Engineer: The target is a DUF4248 domain-containing protein from Porphyromonas macacae: MEKASNRQYGPERAMLEFRAYTFKELAGTYFPKHDPRQASRNLNNLIKSDSELHNVLRSHGWKPGRRLLTPLQVSVIGQYLGRPEEFFEIFGQ

The starting binder is a nanobody: DVQLQESGGGLVQAGGSLRLSCAASGSGFIILNAGWWRQAPGKEREFVARILGGGYTELADSVKGRFTISIDSAENTLALQMNRLKPEDTAVYYCFAFRRGEYWGQGTQVTVSS

Predicted starting complex, target first:
């Protein structure tokens, strides 16, 4: 079976909903099979491990431990990690 | 432009080991979220293993205990250590990385003879 090779996430790709999320809510969409605390830890670790993503989020007012994410912060996360369903398909489908 | 290149495939007897490597070419691309998929002739592609930033790893049930996935951050390479290989592990193995887009290698053949 053939896979699309060397494709970048383009600007016309569907993003997460443009709205605020709680961090726990967003983490749950990326890690639906983990309990909420583990999902939040996983998402936090993903953000911190990618210094470019971390820096861009901070420039939009994000800090580790914040409960709420603004719509722009959610959009940035989606740009780097992809939509939750896309993320899951790539690594688990 | 980012390109992924696999190496380390080949022919091995059942019970043997192989180590696959995947390197990214292209300025500035760092392997952080990556994995391996494989496809045997006549079969659908299947997930083998993944590793995410922060050290989260997951392996398919069929390879747990035999395969190990890792990133060498100094060399910016993804690796798959395959031990106790079985004929059913025969497939083309593809490395994959994701960071603001998905990137796939061209594949490397692994053949396990009985």
């Amino acid at each position: 079976m053939e896979k699309a090779s060397n494709r970048q996430y383009g600007p016309e790709r569907a993003m997460l909903e443009f709205r605020a999320y709680t961090f726990k809510e967003l983490a749950g969409t990326y890690f639906p099979k983990h309990d909420p605390r583990q999902a939040s830890r996983n998402l936090n670790n993903l953000i911190k491990s990618d210094s470019e993503l971390h820096n861009v989020l901070r420039s939009h007012g994000w800090k580790p431990g914040r409960r709420l994410l603004t719509p722009l912060q959610v959009s940035v996360i989606g740009q780097y990690l992809g939509r939750p369903e896309e993320f899951f398909e790539i690594f688990g489908q | 432009d980012v390109q992924l290149q696999e190496s380390g495939g080949g022919l091995v007897q059942a019970g043997g080991s192989l180590r696959l490597s995947c390197a990214a070419s292209g300025s500035g691309f760092i392997i952080l979220n990556a994995g391996w998929w494989r496809q045997a002739p006549g079969k659908e592609r299947e997930f083998v293993a993944r590793i995410l930033g922060g050290g989260y790893t997951e392996l398919a049930d069929s390879v747990k205990g035999r395969f190990t996935i890792s990133i060498d951050s100094a060399e910016n390479t993804l690796a798959l250590q395959m031990n106790r290989l079985k004929p059913e592990d025969t497939a083309v193995y593809y490395c994959f990385a994701f960071r603001r887009g998905e990137y796939w290698g061209q594949g490397t053949q692994v053949t396990v003879s009985s």

How does it sit?

Analyst: All structures and outcomes here are computed predictions rather than laboratory measurements. Numbering is sequential along each chain, with no antibody scheme.

The binder's CDR3 pairs backbones with the target, R100 with target Y9 and Y80, and E102 with target R7. Binder R99 forms salt bridges to target D50 and E52. Binder F47, R50, L52, F96 and F98 gather around target F91.

Engineer: Call the running best the template. What is the predicted verdict on G35M+F98Y: tighter, looser or the same?

Analyst: Tighter, so this candidate becomes the template. In CDR1, G35 only grazes target F91, while methionine lies against I90 and F91. In CDR3, Y98 keeps target L81 and F91, trades G82 for Y9, F87 and I90, and hydrogen-bonds to L81's backbone. Binder W37 loses its bond to target I90. Fuller packing probably helps, but neither edit is isolated.

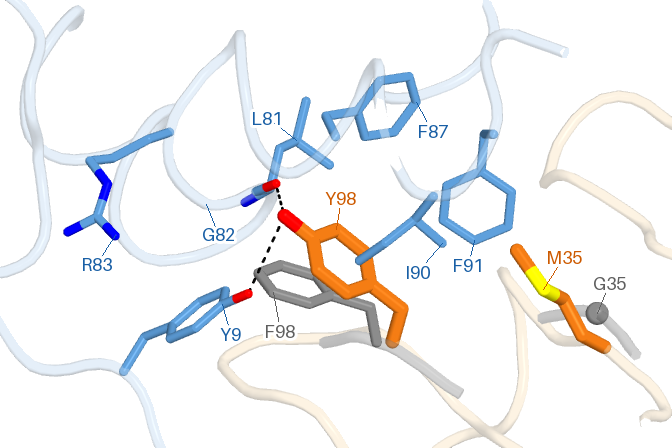
G35M+F98Y near target Y9, L81, I90 and F91, with old side chains gray, new ones orange and target residues blue. The close-ups each come from a single predicted structure, whose polar contacts are dashed; only those that persist from model to model count as bonds in the text.

Engineer: R100M: keep or toss?

Analyst: Keep; predicted binding improves, and the template takes it. This CDR3 position gives up a salt bridge to target E52, retains its backbone bonds and touches target Q79 as well as Y80. A flexible nonpolar chain may suit that aromatic surface better.

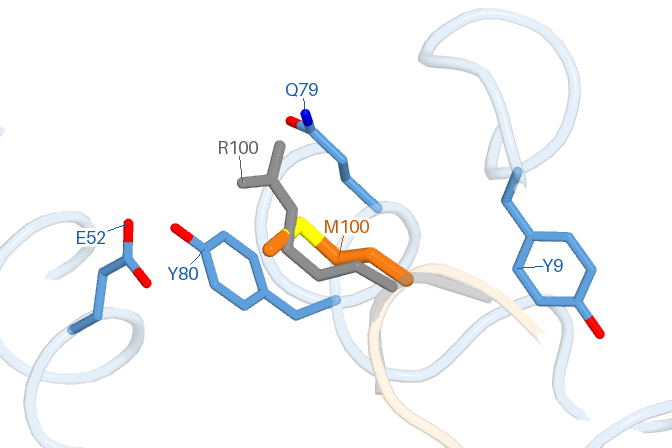
R100M with target Y9, E52, Q79 and Y80.

Engineer: Weaker or stronger with L32F+Y98H?

Analyst: Far weaker, by prediction. In the template, CDR1's L32 touches target D50 and binder Y98 fills the hydrophobic patch. Smaller, more polar histidine may fill it poorly, but no reliable pose emerges to show this.

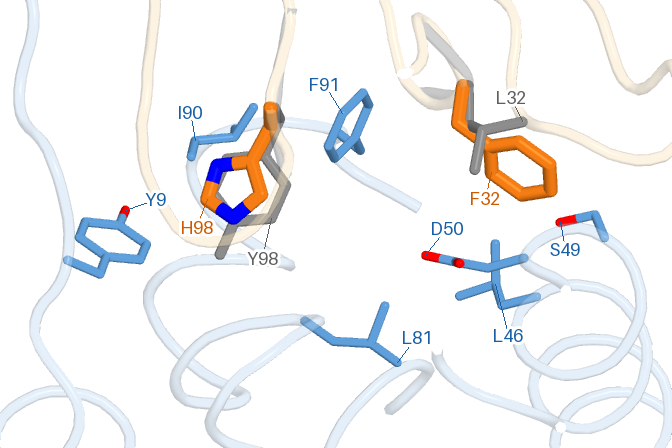
L32F+Y98H overlaid on the template's pose, near target D50, L81 and F91.

Engineer: Which way does binding move with G101I?

Analyst: Downward, in the prediction. CDR3's G101 skims target R7, Q8 and Y9, whereas isoleucine finds no lasting contact. Binder Y98 also loses target Y9, F87 and its bond to L81, suggesting that a side chain here disturbs the loop.

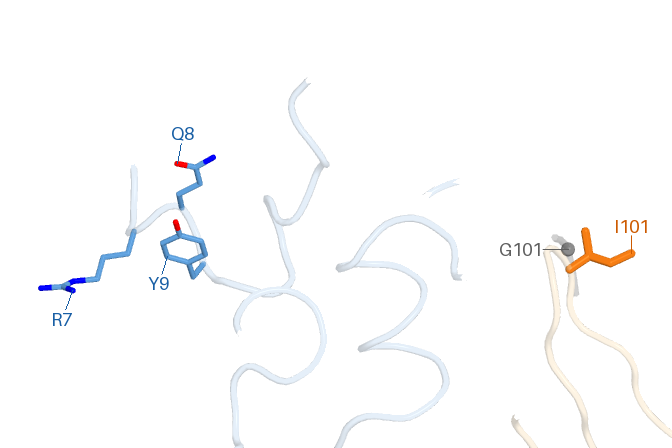
G101I beside target R7, Q8 and Y9.

Engineer: Your verdict on G101H?

Analyst: Looser, as modelled. Histidine also fails to engage the strand that glycine skims. The pose shifts, and although binder L52 gains target F31, binder Y98 suffers the same losses.

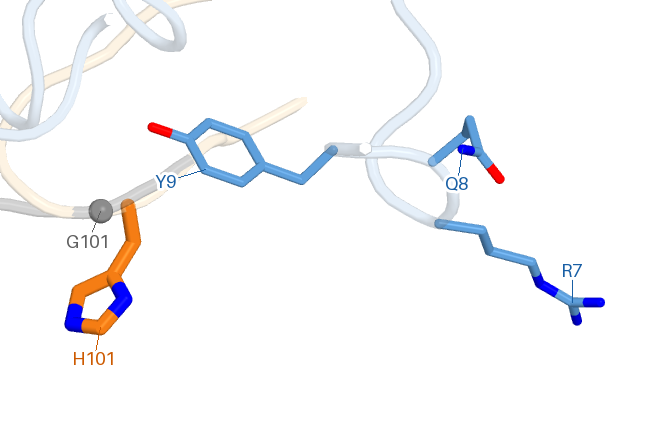
G101H beside target R7, Q8 and Y9.

Engineer: Keep or toss L52I+E102A?

Analyst: Toss; predicted binding worsens sharply. CDR2's residue 52 retains target F91 but loses F87. Alanine at binder 102 forfeits the salt bridge and backbone bond to target R7, the hydrogen bond to Y9 and contact with I90. That lost anchor is a plausible cause, though the edits come together.

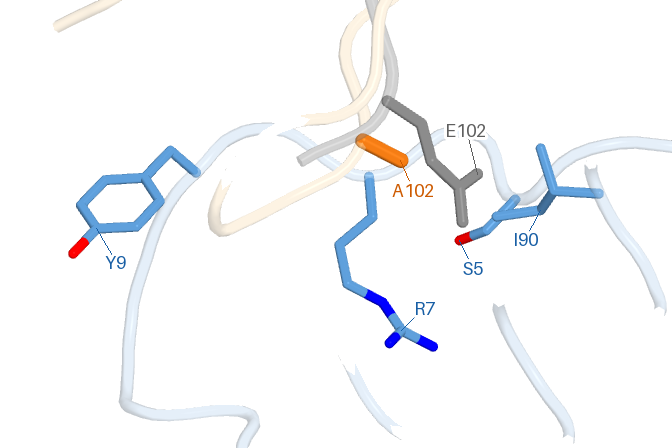
E102A with target R7, Y9 and I90.

Engineer: Is the binder weaker or stronger with G101Y+Y103W?

Analyst: Much weaker, computationally, with no dependable pose. The template's G101 skims target R7 through Y9, and its Y103 rests on target N6 and Q8. Bulkier residues may crowd this stretch of CDR3.

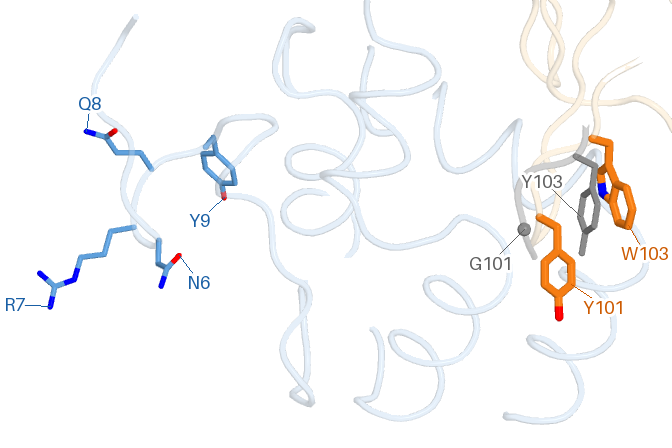
G101Y+Y103W along target N6 through Y9.

Engineer: Where does L52T+G53N take binding?

Analyst: Steeply downward, the prediction says. In the template's CDR2, L52 covers target F87 and F91, and binder G53 brushes target N45, L46 and S49. Lost hydrophobic cover or backbone freedom could matter, but the candidate's placement is uncertain.

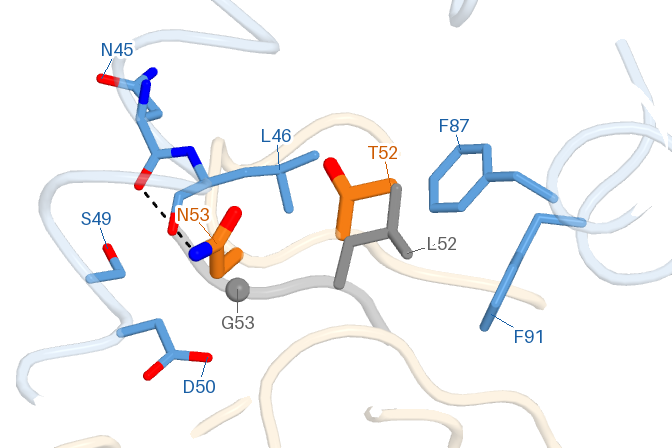
L52T+G53N near target L46, S49, F87 and F91.

Engineer: Tighter, looser or the same with G53M+Y98I?

Analyst: Far looser, by prediction, and without a trustworthy pose. Isoleucine lacks the ring and hydroxyl that binder Y98 presents around target L81, while methionine adds bulk near target L46. Either could be responsible.

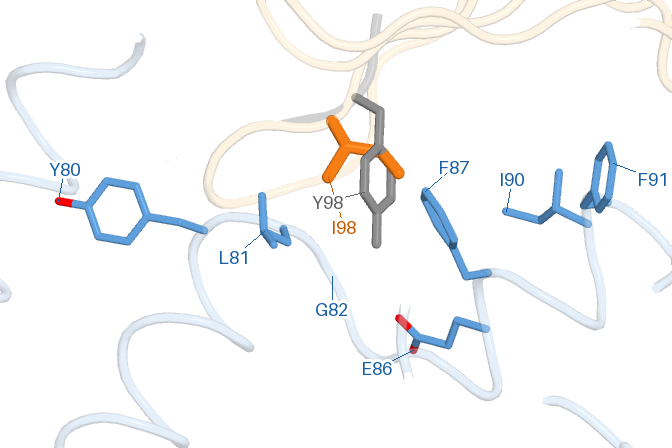
Y98I among target L81, F87, I90 and F91.

Engineer: L32H+N33Y: keep or toss?

Analyst: Toss; expected binding is much worse. These CDR1 positions touch target D50 and F91, respectively, in the template. The rings may not fit, but the new contacts are too uncertain to tell.

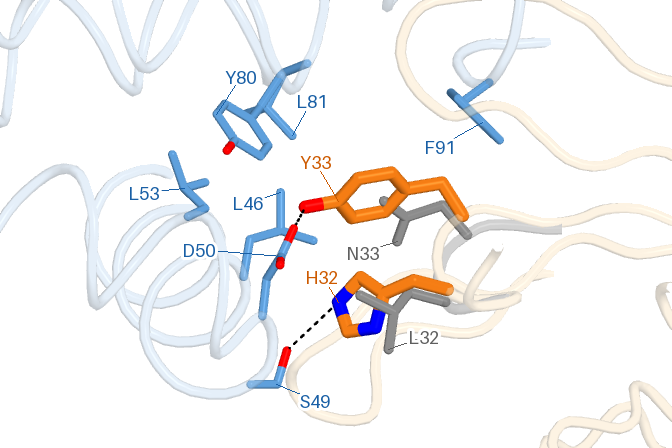
L32H+N33Y near target L46, D50 and F91.

Engineer: Weaker or stronger with G101Y alone?

Analyst: Weaker, as modelled. Glycine's light contact gives way to nothing steady, and binder Y98 again loses target Y9, F87 and the L81 bond. The drop is smaller than with G101Y+Y103W, suggesting that Y103W adds harm in that pair.

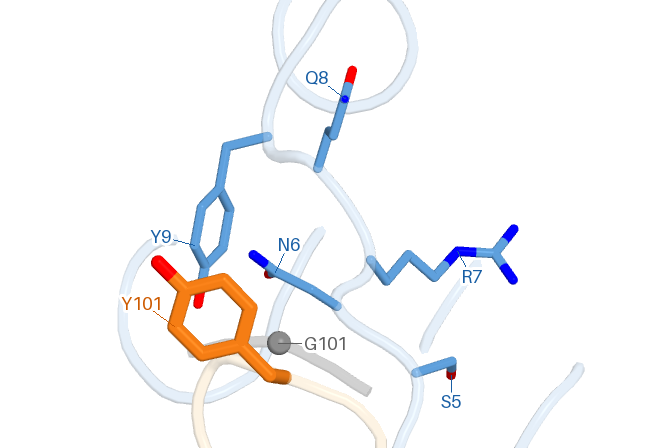
G101Y along target S5 through Y9.

Engineer: Which direction for G101R+E102I?

Analyst: Far downward in predicted binding, with no settled pose. CDR3 loses both its glycine and the glutamate that holds target R7 and Y9, which may compound the damage.

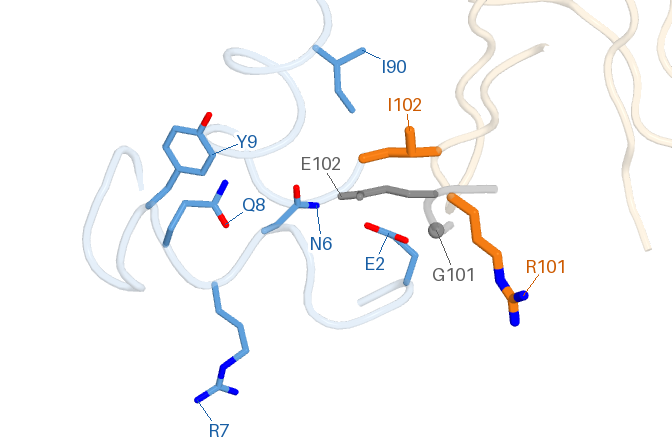
G101R+E102I near target R7, Y9 and I90.

Engineer: And the verdict on M100R+G101R?

Analyst: Looser, by prediction. Binder R100 regains the salt bridge to target E52 but loses the backbone bond to Y9. Binder R101 holds nothing steadily, the pose shifts, and Y98 sheds contacts as before. The salt bridge apparently cannot compensate.

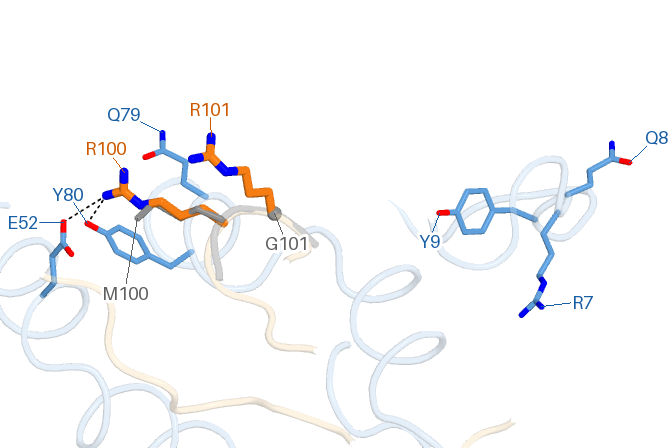
M100R+G101R with target Y9, E52 and Y80.

Engineer: Keep or toss G54E?

Analyst: Toss; computed binding worsens. CDR2's G54 grazes target N45 and S49. Glutamate gains a backbone hydrogen bond with target S49, while binder M35 loses target I90. These contacts don't clearly explain the decline.

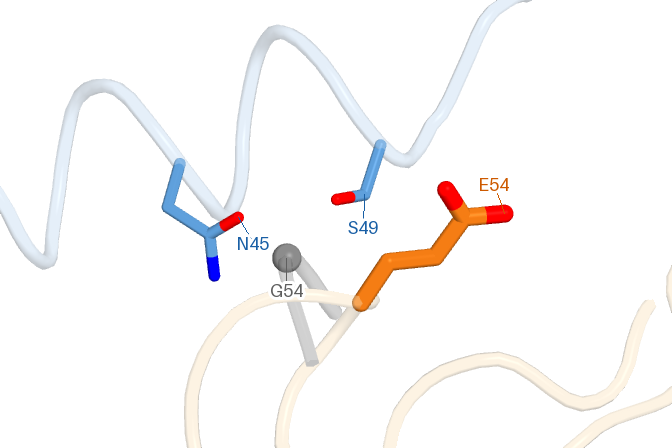
G54E beside target N45 and S49.

Engineer: Weaker or stronger with L32V+G54L?

Analyst: Neither; predicted binding is about the same, so the template stays. Binder V32 keeps target D50 and adds S49, and binder L54 rests on that serine where glycine only brushes it. Extra nonpolar contact at this polar edge seems to buy little.

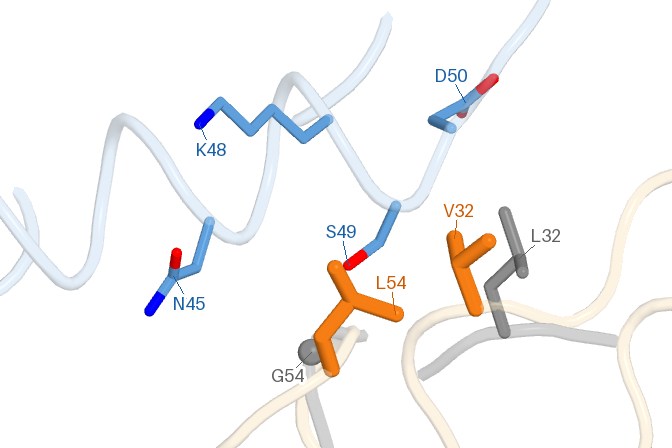
L32V+G54L near target N45, S49 and D50.

Engineer: Which way does binding go with L32S+Y56S?

Analyst: Strongly upward in the prediction, making this the template. Binder S32 only skims target S49 and D50, and binder I30 takes over leucine's contact with D50. In CDR2, residue 56 loses a faint touch on target Q93. Serine may let CDR1 settle differently, but the contacts don't explain so large a gain, and neither edit can be credited alone.

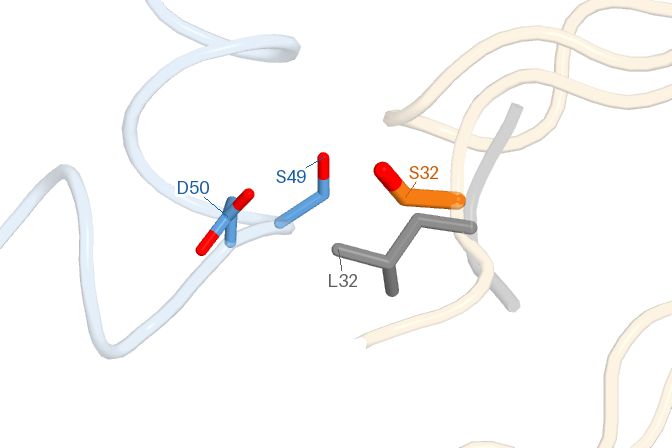
L32S beside target S49 and D50.

Engineer: Tighter, looser or the same with N33K+Y98F?

Analyst: Far looser, as modelled. Binder K33 keeps target F91 and adds L46 and L81, placing a charge among hydrophobic side chains. Binder F98 preserves tyrosine's packing but loses the hydrogen bond to target L81. Either change could be costly.

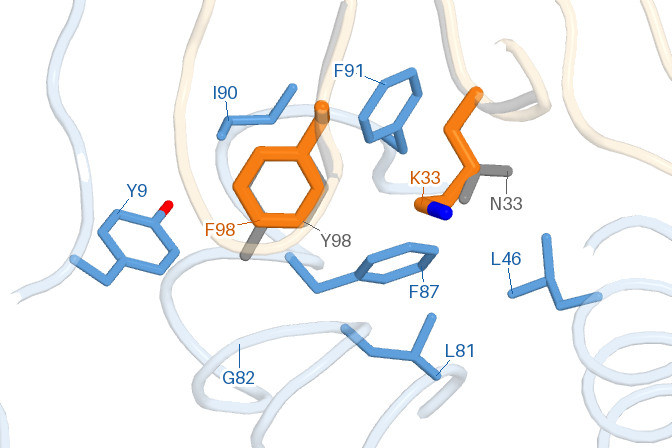
N33K+Y98F among target Y9, L46, L81 and F91.

Engineer: I51F+R99V: keep or toss?

Analyst: Toss; predicted binding falls heavily, leaving no credible pose. Valine cannot reproduce binder R99's salt bridges to target D50 and E52. CDR2's I51 hardly reaches target F91, so phenylalanine might instead disturb the binder's own packing.

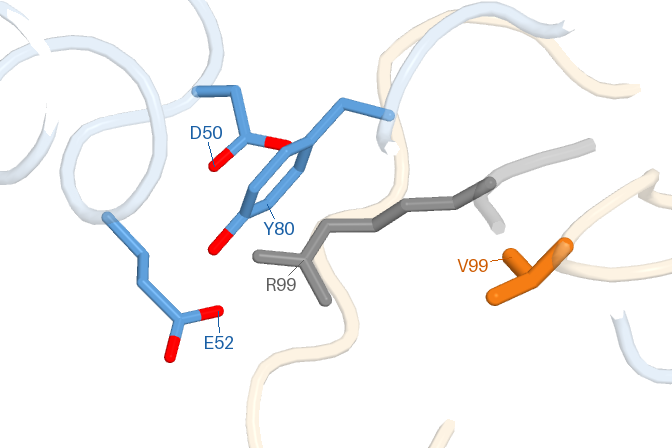
R99V overlaid on the template's pose, near target D50, E52 and Y80.

Engineer: Which design is best overall?

Analyst: The one carrying L32S+G35M+Y56S+F98Y+R100M, predicted to bind far better than the start, with a confidently modelled interface: DVQLQESGGGLVQAGGSLRLSCAASGSGFIISNAMWWRQAPGKEREFVARILGGGSTELADSVKGRFTISIDSAENTLALQMNRLKPEDTAVYYCFAYRMGEYWGQGTQVTVSS

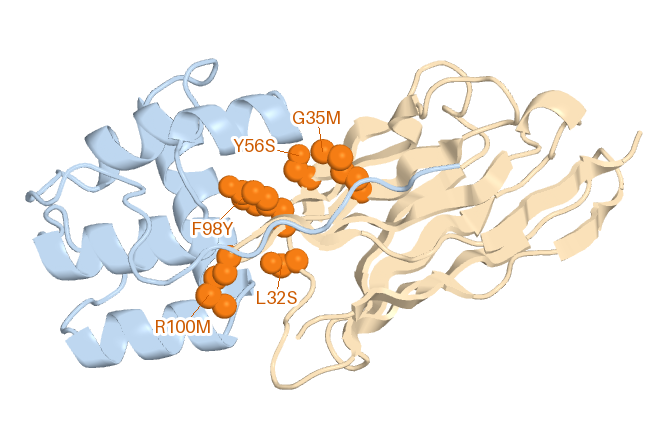
The final complex, with the target pale blue, the binder pale orange and side chains that differ from the start as orange spheres.

Engineer: What does this target want from a binder?

Analyst: The predictions favor hydrophobic cover around target L81, F87, I90 and F91, supplied by binder M35, L52, F96 and Y98, whose hydroxyl can also reach the target's backbone. In CDR3, they favor positive R99 facing target D50 and E52, nonpolar M100 against target Y80, glycine at 101, and negative E102 holding target R7 and Y9. Small polar residues at binder 32 and 56 are favored as a pair.

They argue against replacing binder G101, where every substitution tried fares worse, and against glutamate at 54. Less certainly, because the evidence comes from paired edits, they discourage removing binder Y98, R99 or E102, changing L52, or enlarging N33, G53 or Y103.